Student: The target is Hha, the hemolysin expression-modulating protein of Escherichia coli O157:H7. Where does our antibody Fv sit on it?

Target: MSEKPLTKTDYLMRLRRCQTIDTLERVIEKNKYELSDNELAVFYSAADHRLAELTMNKLYDKIPSSVWKFIR

Starting design: VH: QVQLVQSGAEVKKPGASVKVSCKASGYNFDVLIIHWVRQAPGQGLEWVGWISFDFDATFYAQKFRGRVTMTRDTSISTAYMELSRLRSDDTAVYYCARGLSLLRPPGGRFDPWGRGTLVTVSS VL: QAVLTQPPSVSGAPGQRVTISCTGSSSNIGDRNRVHWYQQLPGTAPKLLIYEDNRRASGVPDRFSGSKSGTSASLAITGLQAEDEADYYCQSYDSSLSSSVFGGGTQLTVL

The predicted pose of the binder on its target:
Amino acid sequence: MSEKPLTKTDYLMRLRRCQTIDTLERVIEKNKYELSDNELAVFYSAADHRLAELTMNKLYDKIPSSVWKFIR
Amino acid sequence: QVQLVQSGAEVKKPGASVKVSCKASGYNFDVLIIHWVRQAPGQGLEWVGWISFDFDATFYAQKFRGRVTMTRDTSISTAYMELSRLRSDDTAVYYCARGLSLLRPPGGRFDPWGRGTLVTVSS
Amino acid sequence: QAVLTQPPSVSGAPGQRVTISCTGSSSNIGDRNRVHWYQQLPGTAPKLLIYEDNRRASGVPDRFSGSKSGTSASLAITGLQAEDEADYYCQSYDSSLSSSVFGGGTQLTVL
Repeated sequence: MSEKPLTKTDYLMRLRRCQTIDTLERVIEKNKYELSDNELAVFYSAADHRLAELTMNKLYDKIPSSVWKFIR
Repeated sequence: QVQLVQSGAEVKKPGASVKVSCKASGYNFDVLIIHWVRQAPGQGLEWVGWISFDFDATFYAQKFRGRVTMTRDTSISTAYMELSRLRSDDTAVYYCARGLSLLRPPGGRFDPWGRGTLVTVSS
Repeated sequence: QAVLTQPPSVSGAPGQRVTISCTGSSSNIGDRNRVHWYQQLPGTAPKLLIYEDNRRASGVPDRFSGSKSGTSASLAITGLQAEDEADYYCQSYDSSLSSSVFGGGTQLTVL
């Protein structure tokens, strides 16, 4: 019996529990090998979003395109 | 199974512009990320930049800023790379490749790749 | 100029083992960034071979393996076969450039 696939928002809400980039990287490492390619693409979109939030110390619904130049 | 289909070879004169397309098929993610990588004859791979369909954002390697523009048409899952003010050393095969992540979180591999588009710039 | 350094060429006889090195710096491989490897057969696009340092892509035989230590990575090919003759590229992410970066490529010749 399968459940509905998690959305980007579902993953982002979970990842927003990470308060540091180091914690985010550890959570990514723990979870990435459990995901199919389709799931992984969605998960990484949420992870990139959360990385941007942690870098800018601000929550976003949509990451402004100018933010990406500040993220290493 | 994801496939990337690129437009055909181009021959251009110095000073002109070229626009290469890359259509993704078998892939319906809103989260499509396309990287562009070029390879001059007999040379190695050189990263040009990325376009994210999801974030509606682009990032270009410093060498190409001011000359490259990446765009997309989400309705047909197609990315475009336009390079302007062409010079002879822009002669290369231009590849598109799917990425899974924009930045340093692991997942920065490229899979699959398009077959490449040869752009020849000659006077 | 490639950001990651690879030997320009390596060679081996059929059945032997070869390794291809990929040397980076503290801003890329040394910054906990993963290394991926691509095989490029003559006249074709690169194909993902190894990802996340040591994981094989689908369909890649187990005689291909990868490793990473410090600021360097290595691709090993055992049981070398004629069809392994190709160019091999390493790739990572560089934090100081905010960019994907490649090695200069290694031409493998099977003798």

Tutor: On a mostly helical surface. The heavy chain's second and third CDR loops cover Y44, S45, D48 and W68, while the light chain meets charged residues including E29 and K32. Numbering is sequential along each chain; binder residues are marked heavy or light, and the rest are Hha's. All structures and effects on binding here are computed, not measured.

Student: How does heavy P106->V affect binding?

Tutor: It leaves predicted binding about as it is. Proline, in CDR-H3, only grazes I28 and Y44. Valine rests against both and adds a backbone hydrogen bond to Y44, but contacts elsewhere come and go, perhaps offsetting that. The starting design remains the current lead.

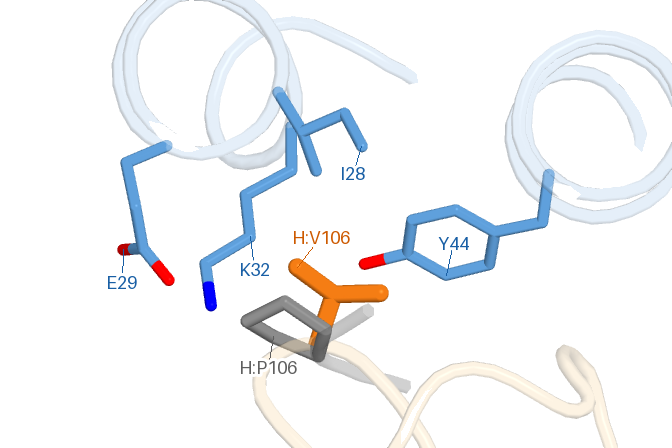
Heavy P106->V beside I28, E29, K32 and Y44, with the old side chain gray, the new one orange and target residues blue. In every panel, a dashed line is a polar contact in that particular model; the text goes by what most predictions agree on, which may be fewer bonds.

Student: Are heavy F55->I, heavy L102->Y, heavy R109->K and light R34->N tolerated together?

Tutor: No, predicted affinity is lost. Heavy F55, in CDR-H2, nestles among S45, D48, H49, I63 and W68, whereas isoleucine reaches only W68. Heavy Y102 gives up a backbone hydrogen bond to D48, light N34 loses the salt bridge to E29, and the antibody shifts. Heavy K109 gains a salt bridge to D37, apparently too little compensation. No single change can be blamed.

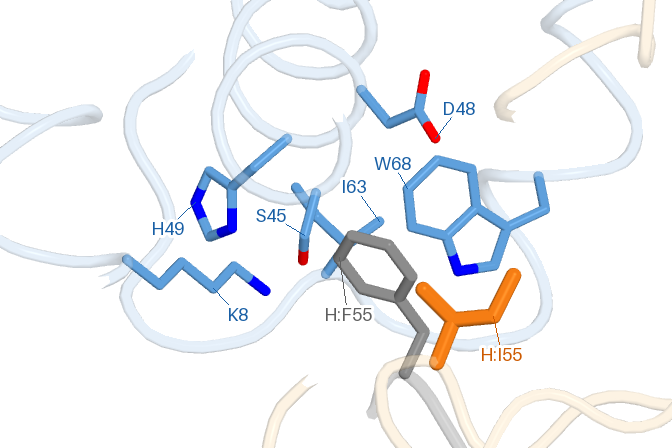
Heavy F55->I among K8, S45, D48, H49, I63 and W68.

Student: Does heavy F55->L alone make it bind better?

Tutor: No, it is predicted to bind far worse. Leucine keeps only the W68 contact, and the antibody moves on the target. Both side chains are hydrophobic, so this pocket probably needs the broad, flat ring.

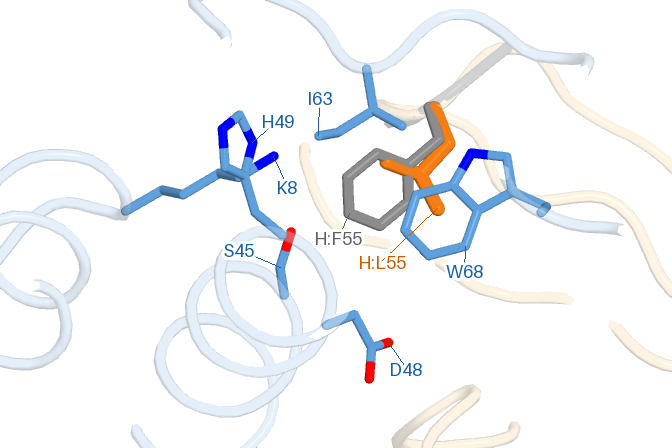
Heavy F55->L with K8, S45, D48, H49, I63 and W68.

Student: Briefly, what does heavy P106->W do?

Tutor: It boosts predicted binding. Tryptophan lies against I28 and Y44, which proline hardly reaches. Valine touches them too without benefit, so the gain plausibly comes from the large indole covering more of this nonpolar patch. This mutant becomes the current lead.

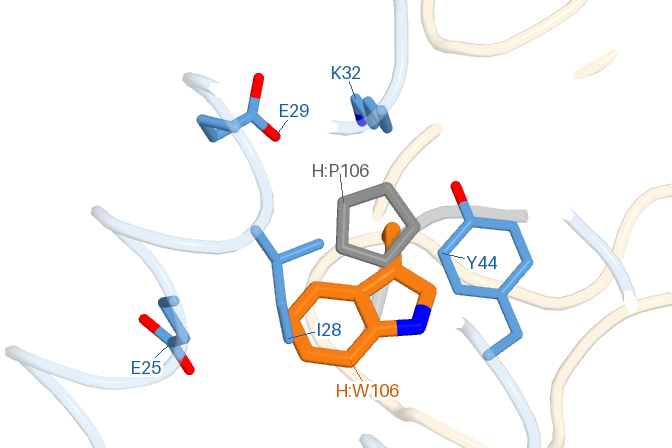
Heavy P106->W near E25, I28, E29, K32 and Y44.

Student: Can the current lead take heavy F29->S, heavy L102->I and light S95->I without losing affinity?

Tutor: Yes, with modelled affinity about unchanged. Heavy 29 makes no lasting contact either way. Heavy I102 preserves leucine's packing against D48 and W68 and its backbone hydrogen bond, while light I95 settles against R72, which serine only brushes. These changes are not carried forward.

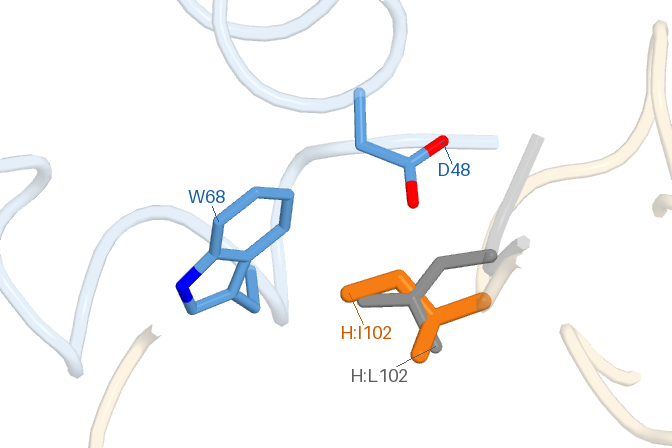
Heavy L102->I beside D48 and W68.

Student: Quick question: does heavy S101->H improve binding?

Tutor: No, computed binding stays about the same. Histidine keeps serine's contact with Y44 but drops its hydrogen bond to D48, suggesting that this bond is dispensable. The current lead keeps serine.

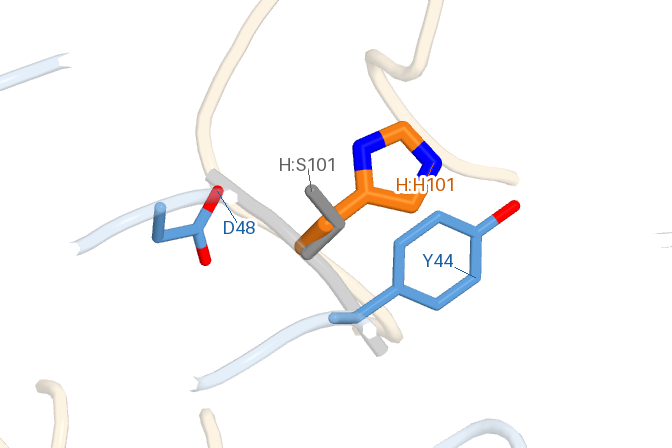
Heavy S101->H beside Y44 and D48.

Student: With heavy W106 in place, what does heavy F55->L do?

Tutor: It sharply erodes predicted binding. Leucine again holds only W68, abandoning S45, D48, H49 and I63, and heavy L102 loses its packing too. The tryptophan apparently cannot make up for a poorly filled pocket here, so phenylalanine stays.

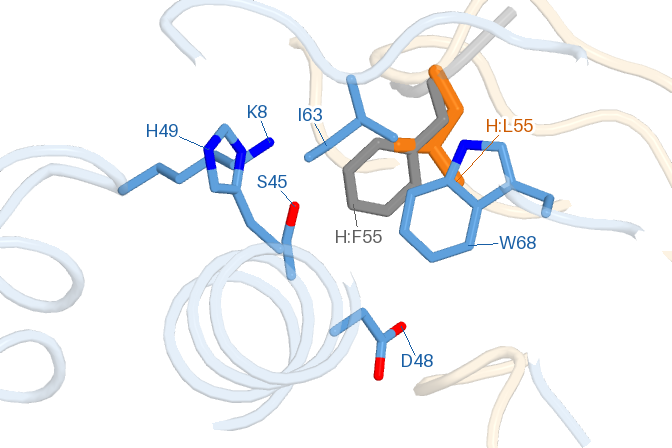
Heavy F55->L amid K8, S45, D48, H49, I63 and W68.

Student: Is affinity preserved with heavy Y27->E, heavy S101->E and light R55->Y?

Tutor: No, it is predicted to fall. Heavy E27, in CDR-H1, loses A41 but hydrogen bonds to N38, and light Y55, in CDR-L2, adds a hydrogen bond to Y33. Heavy E101 loses the bond to D48 and puts a negative charge near that acid. Since histidine loses the same bond harmlessly, repulsion is a reasonable suspect, though this mutant doesn't isolate it.

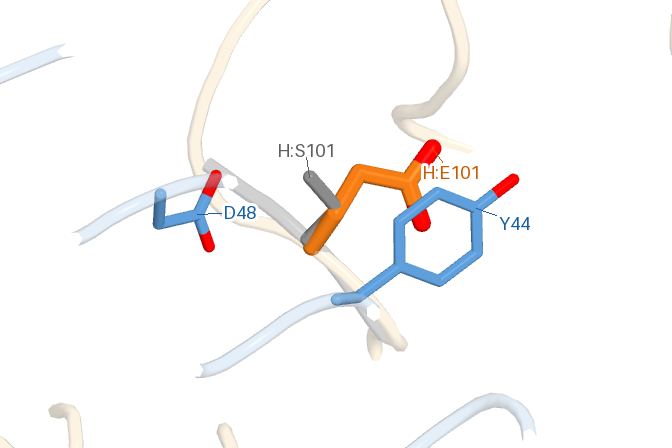
Heavy S101->E next to Y44 and D48.

Student: Does heavy L103->I strengthen binding?

Tutor: No, expected binding is much the same. This CDR-H3 leucine touches D48 and L51 in the current lead; isoleucine touches L51, W68 and I71. That looks like an even trade between similar side chains, and it isn't kept.

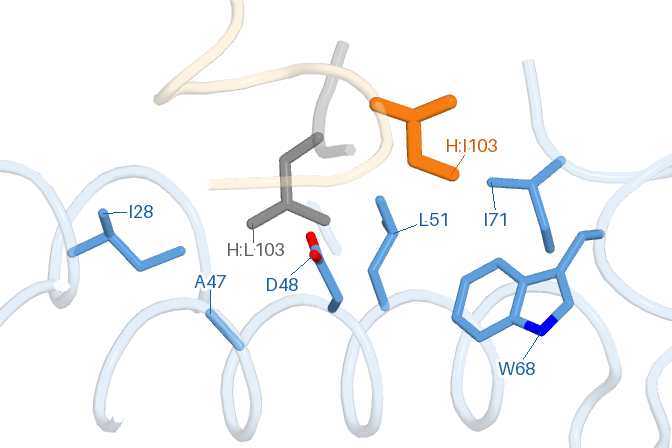
Heavy L103->I near D48, L51, W68 and I71.

Student: How does heavy W106->Y alter binding?

Tutor: It weakens predicted binding. Tyrosine retains I28 and Y44, reaches E29 and K32, and hydrogen bonds to E29 and the backbone of E25. Those added contacts don't explain a loss. Possibly the larger, less polar indole suits this surface better, while exposed hydrogen bonds must compete with water.

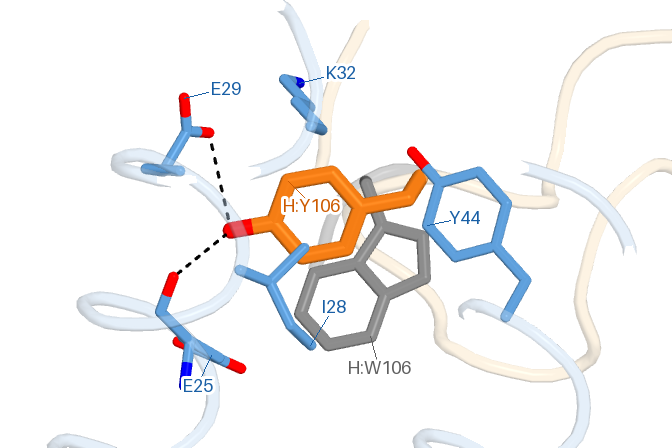
Heavy W106->Y with E25, I28, E29, K32 and Y44.

Student: Is heavy L103->N tolerated?

Tutor: Yes, and predicted affinity even improves slightly. Asparagine leaves D48 and L51 for I71, and light S98 gains a hydrogen bond to the backbone of I71. That bond may help, but the contacts offer no firm explanation. This mutant is now the current lead.

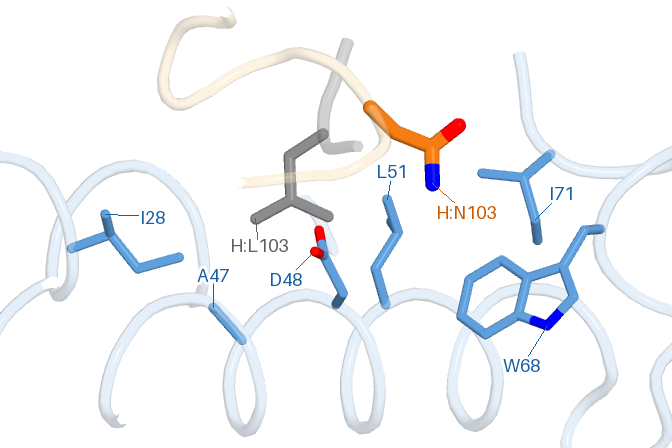
Heavy L103->N near D48, L51, W68 and I71.

Student: Do heavy L102->I, heavy N103->L, heavy P105->I and light S98->L make it bind better?

Tutor: No, modelled binding stays about level. Heavy I102 keeps leucine's contacts, heavy L103 adds D48, L51 and W68 to I71, and heavy I105 reaches L51 as well as E25. Light L98 exchanges the hydrogen bond to I71 for contact with R72. The extra packing brings no clear gain, so the current lead stands.

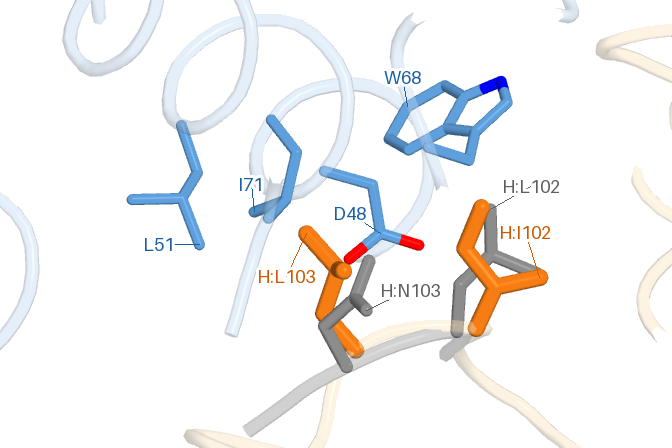
Heavy N103->L and heavy L102->I with D48, L51, W68 and I71.

Student: What is the effect of heavy L102->P, heavy N103->L, heavy P105->F and heavy W106->S?

Tutor: They probably erode predicted binding. In the current lead, heavy W106 lies against L24, I28, Y44, A47 and L51; serine keeps just Y44 and a hydrogen bond to D48. Heavy P102, lacking a backbone NH, loses its own bond to D48. Heavy F105 spreads over I21, L24, I28 and L51, and heavy L103 regains packing, but seemingly not enough to compensate.

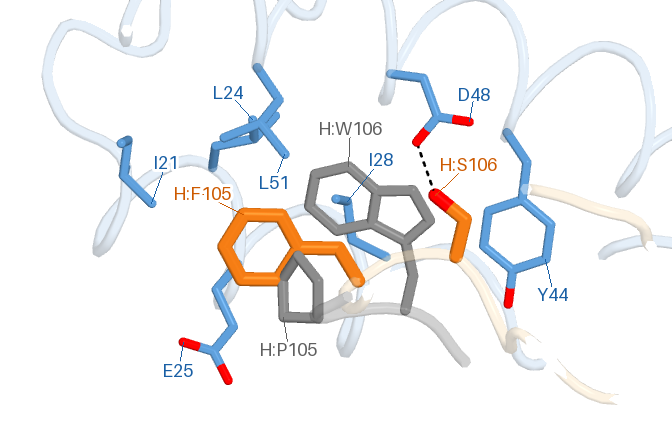
Heavy W106->S and heavy P105->F among I21, L24, E25, I28, Y44, D48 and L51.

Student: Is light S99->A tolerated without loss of affinity?

Tutor: Yes, computed affinity is essentially unchanged. Neither residue makes a stable contact with Hha from this CDR-L3 position, so the hydroxyl probably matters little. The change is not adopted.

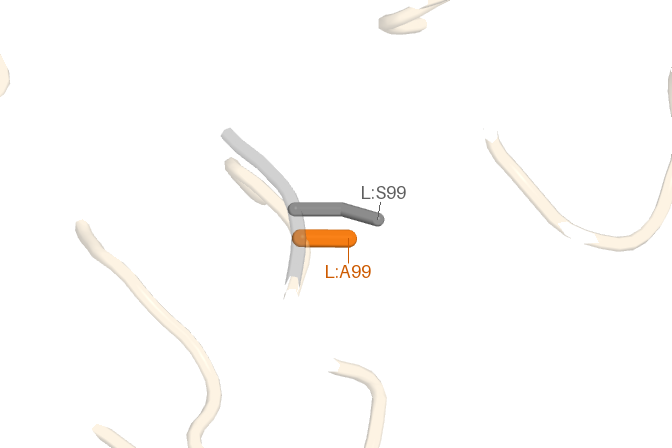
Light S99->A, with no target residue close enough to be drawn.

Student: Does binding improve with heavy F29->S, heavy N103->L, heavy P105->I and light S98->L?

Tutor: Yes, predicted binding goes up slightly. Heavy L103 adds D48 and L51 to its I71 contact. Light L98 gives up serine's hydrogen bond and leans on K69 and R72, whose long side chains offer nonpolar surface. Heavy I105 touches E25 as proline does, and heavy S29 stays off the target. The credit can't be divided, and all four enter the current lead.

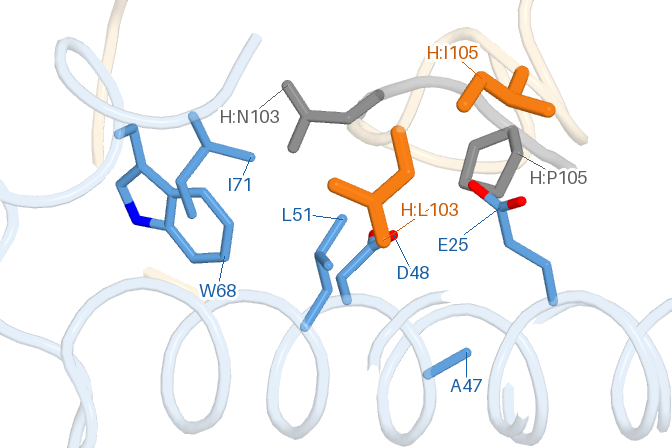
Heavy N103->L and heavy P105->I near E25, D48, L51, W68 and I71.

Student: How does heavy R104->V affect binding?

Tutor: It leaves expected binding about where it is. The arginine pairs with E25 in the starting design but now only skims R72, so valine, which makes no lasting contact, seems to give up little. The current lead is unchanged.

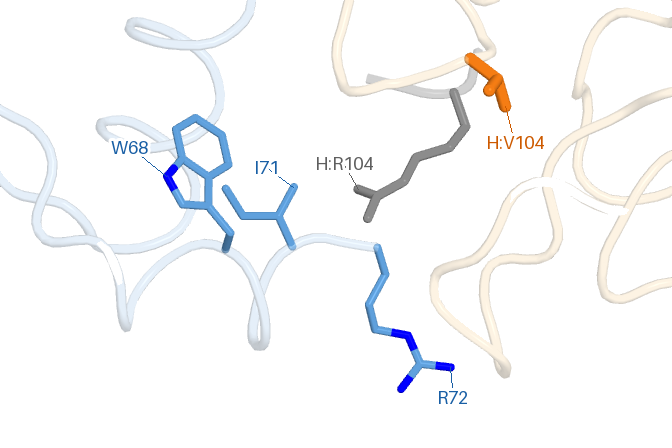
Heavy R104->V with W68, I71 and R72.

Student: Can light S95->Y be made without costing affinity?

Tutor: Yes, predicted affinity holds about steady. Both residues hydrogen bond to R72 through the backbone, which may be why the larger side chain adds nothing. It isn't carried forward.

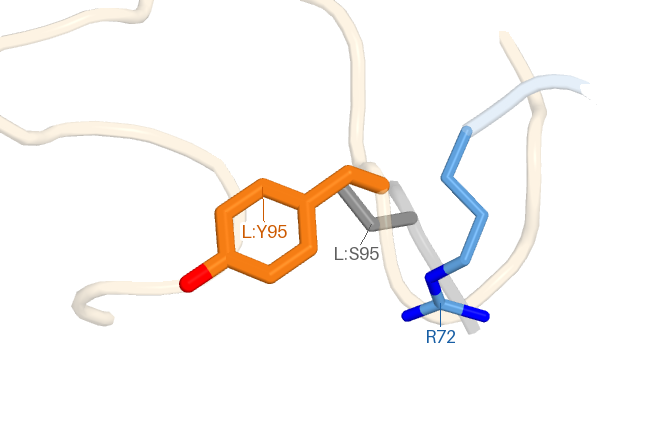
Light S95->Y beside R72.

Student: Do heavy L102->I, heavy R104->G and light S95->I give better binding?

Tutor: Yes, modelled binding rises slightly, though the contacts don't show why. Heavy I102 keeps the same hold on D48 and W68, light I95 keeps the backbone bond to R72, and heavy G104 loses only a glancing touch there. Glycine might let the loop relax, but that is a guess. All three join the current lead.

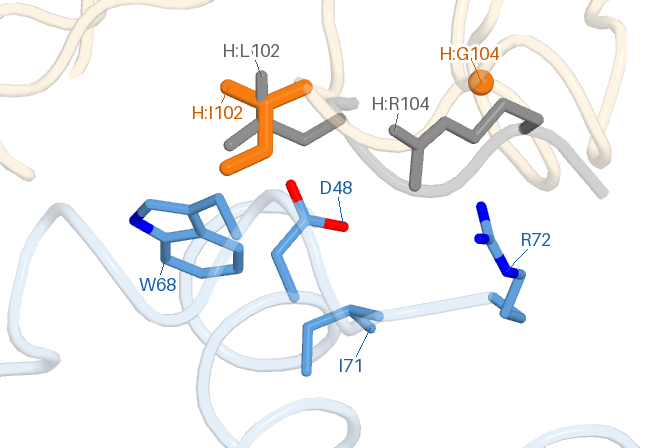
Heavy L102->I and heavy R104->G with D48, W68, I71 and R72.

Student: Which design is best overall?

Tutor: That one, which is predicted to bind far better than the start. Its heavy chain carries F29->S, L102->I, R104->G, P105->I and P106->W, and its light chain S95->I and S98->L.

Final design: VH: QVQLVQSGAEVKKPGASVKVSCKASGYNSDVLIIHWVRQAPGQGLEWVGWISFDFDATFYAQKFRGRVTMTRDTSISTAYMELSRLRSDDTAVYYCARGLSILGIWGGRFDPWGRGTLVTVSS VL: QAVLTQPPSVSGAPGQRVTISCTGSSSNIGDRNRVHWYQQLPGTAPKLLIYEDNRRASGVPDRFSGSKSGTSASLAITGLQAEDEADYYCQSYDISLLSSVFGGGTQLTVL

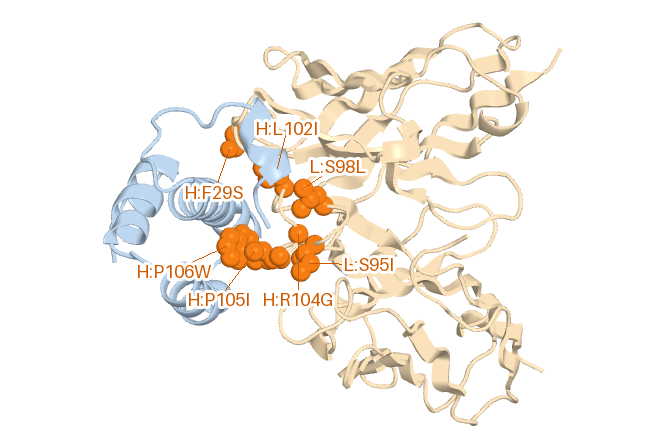
The final complex, with Hha pale blue, the binder pale orange and side chains that differ from the start as orange spheres.

Student: So what does Hha want from a binder?

Tutor: The predictions favor two aromatic anchors: phenylalanine at heavy 55, among S45, D48, H49, I63 and W68, and tryptophan at heavy 106, across L24, I28, Y44, A47 and L51. Between them, leucine or isoleucine at heavy 102 touches W68 and bonds through its backbone to D48. Heavy 103 is more permissive, accepting leucine, isoleucine or asparagine.

Around that core, the best design keeps salt bridges from heavy D54 to K8, light R34 to E29 and light E52 to K32, though none is tested alone. Heavy 104, light 95 and light 99 appear forgiving.

The predictions argue against an aliphatic residue at heavy 55 or a smaller one at heavy 106, even one offering extra hydrogen bonds. Less certainly, because they come with other changes, avoid an acid at heavy 101 beside D48, and proline or tyrosine at heavy 102.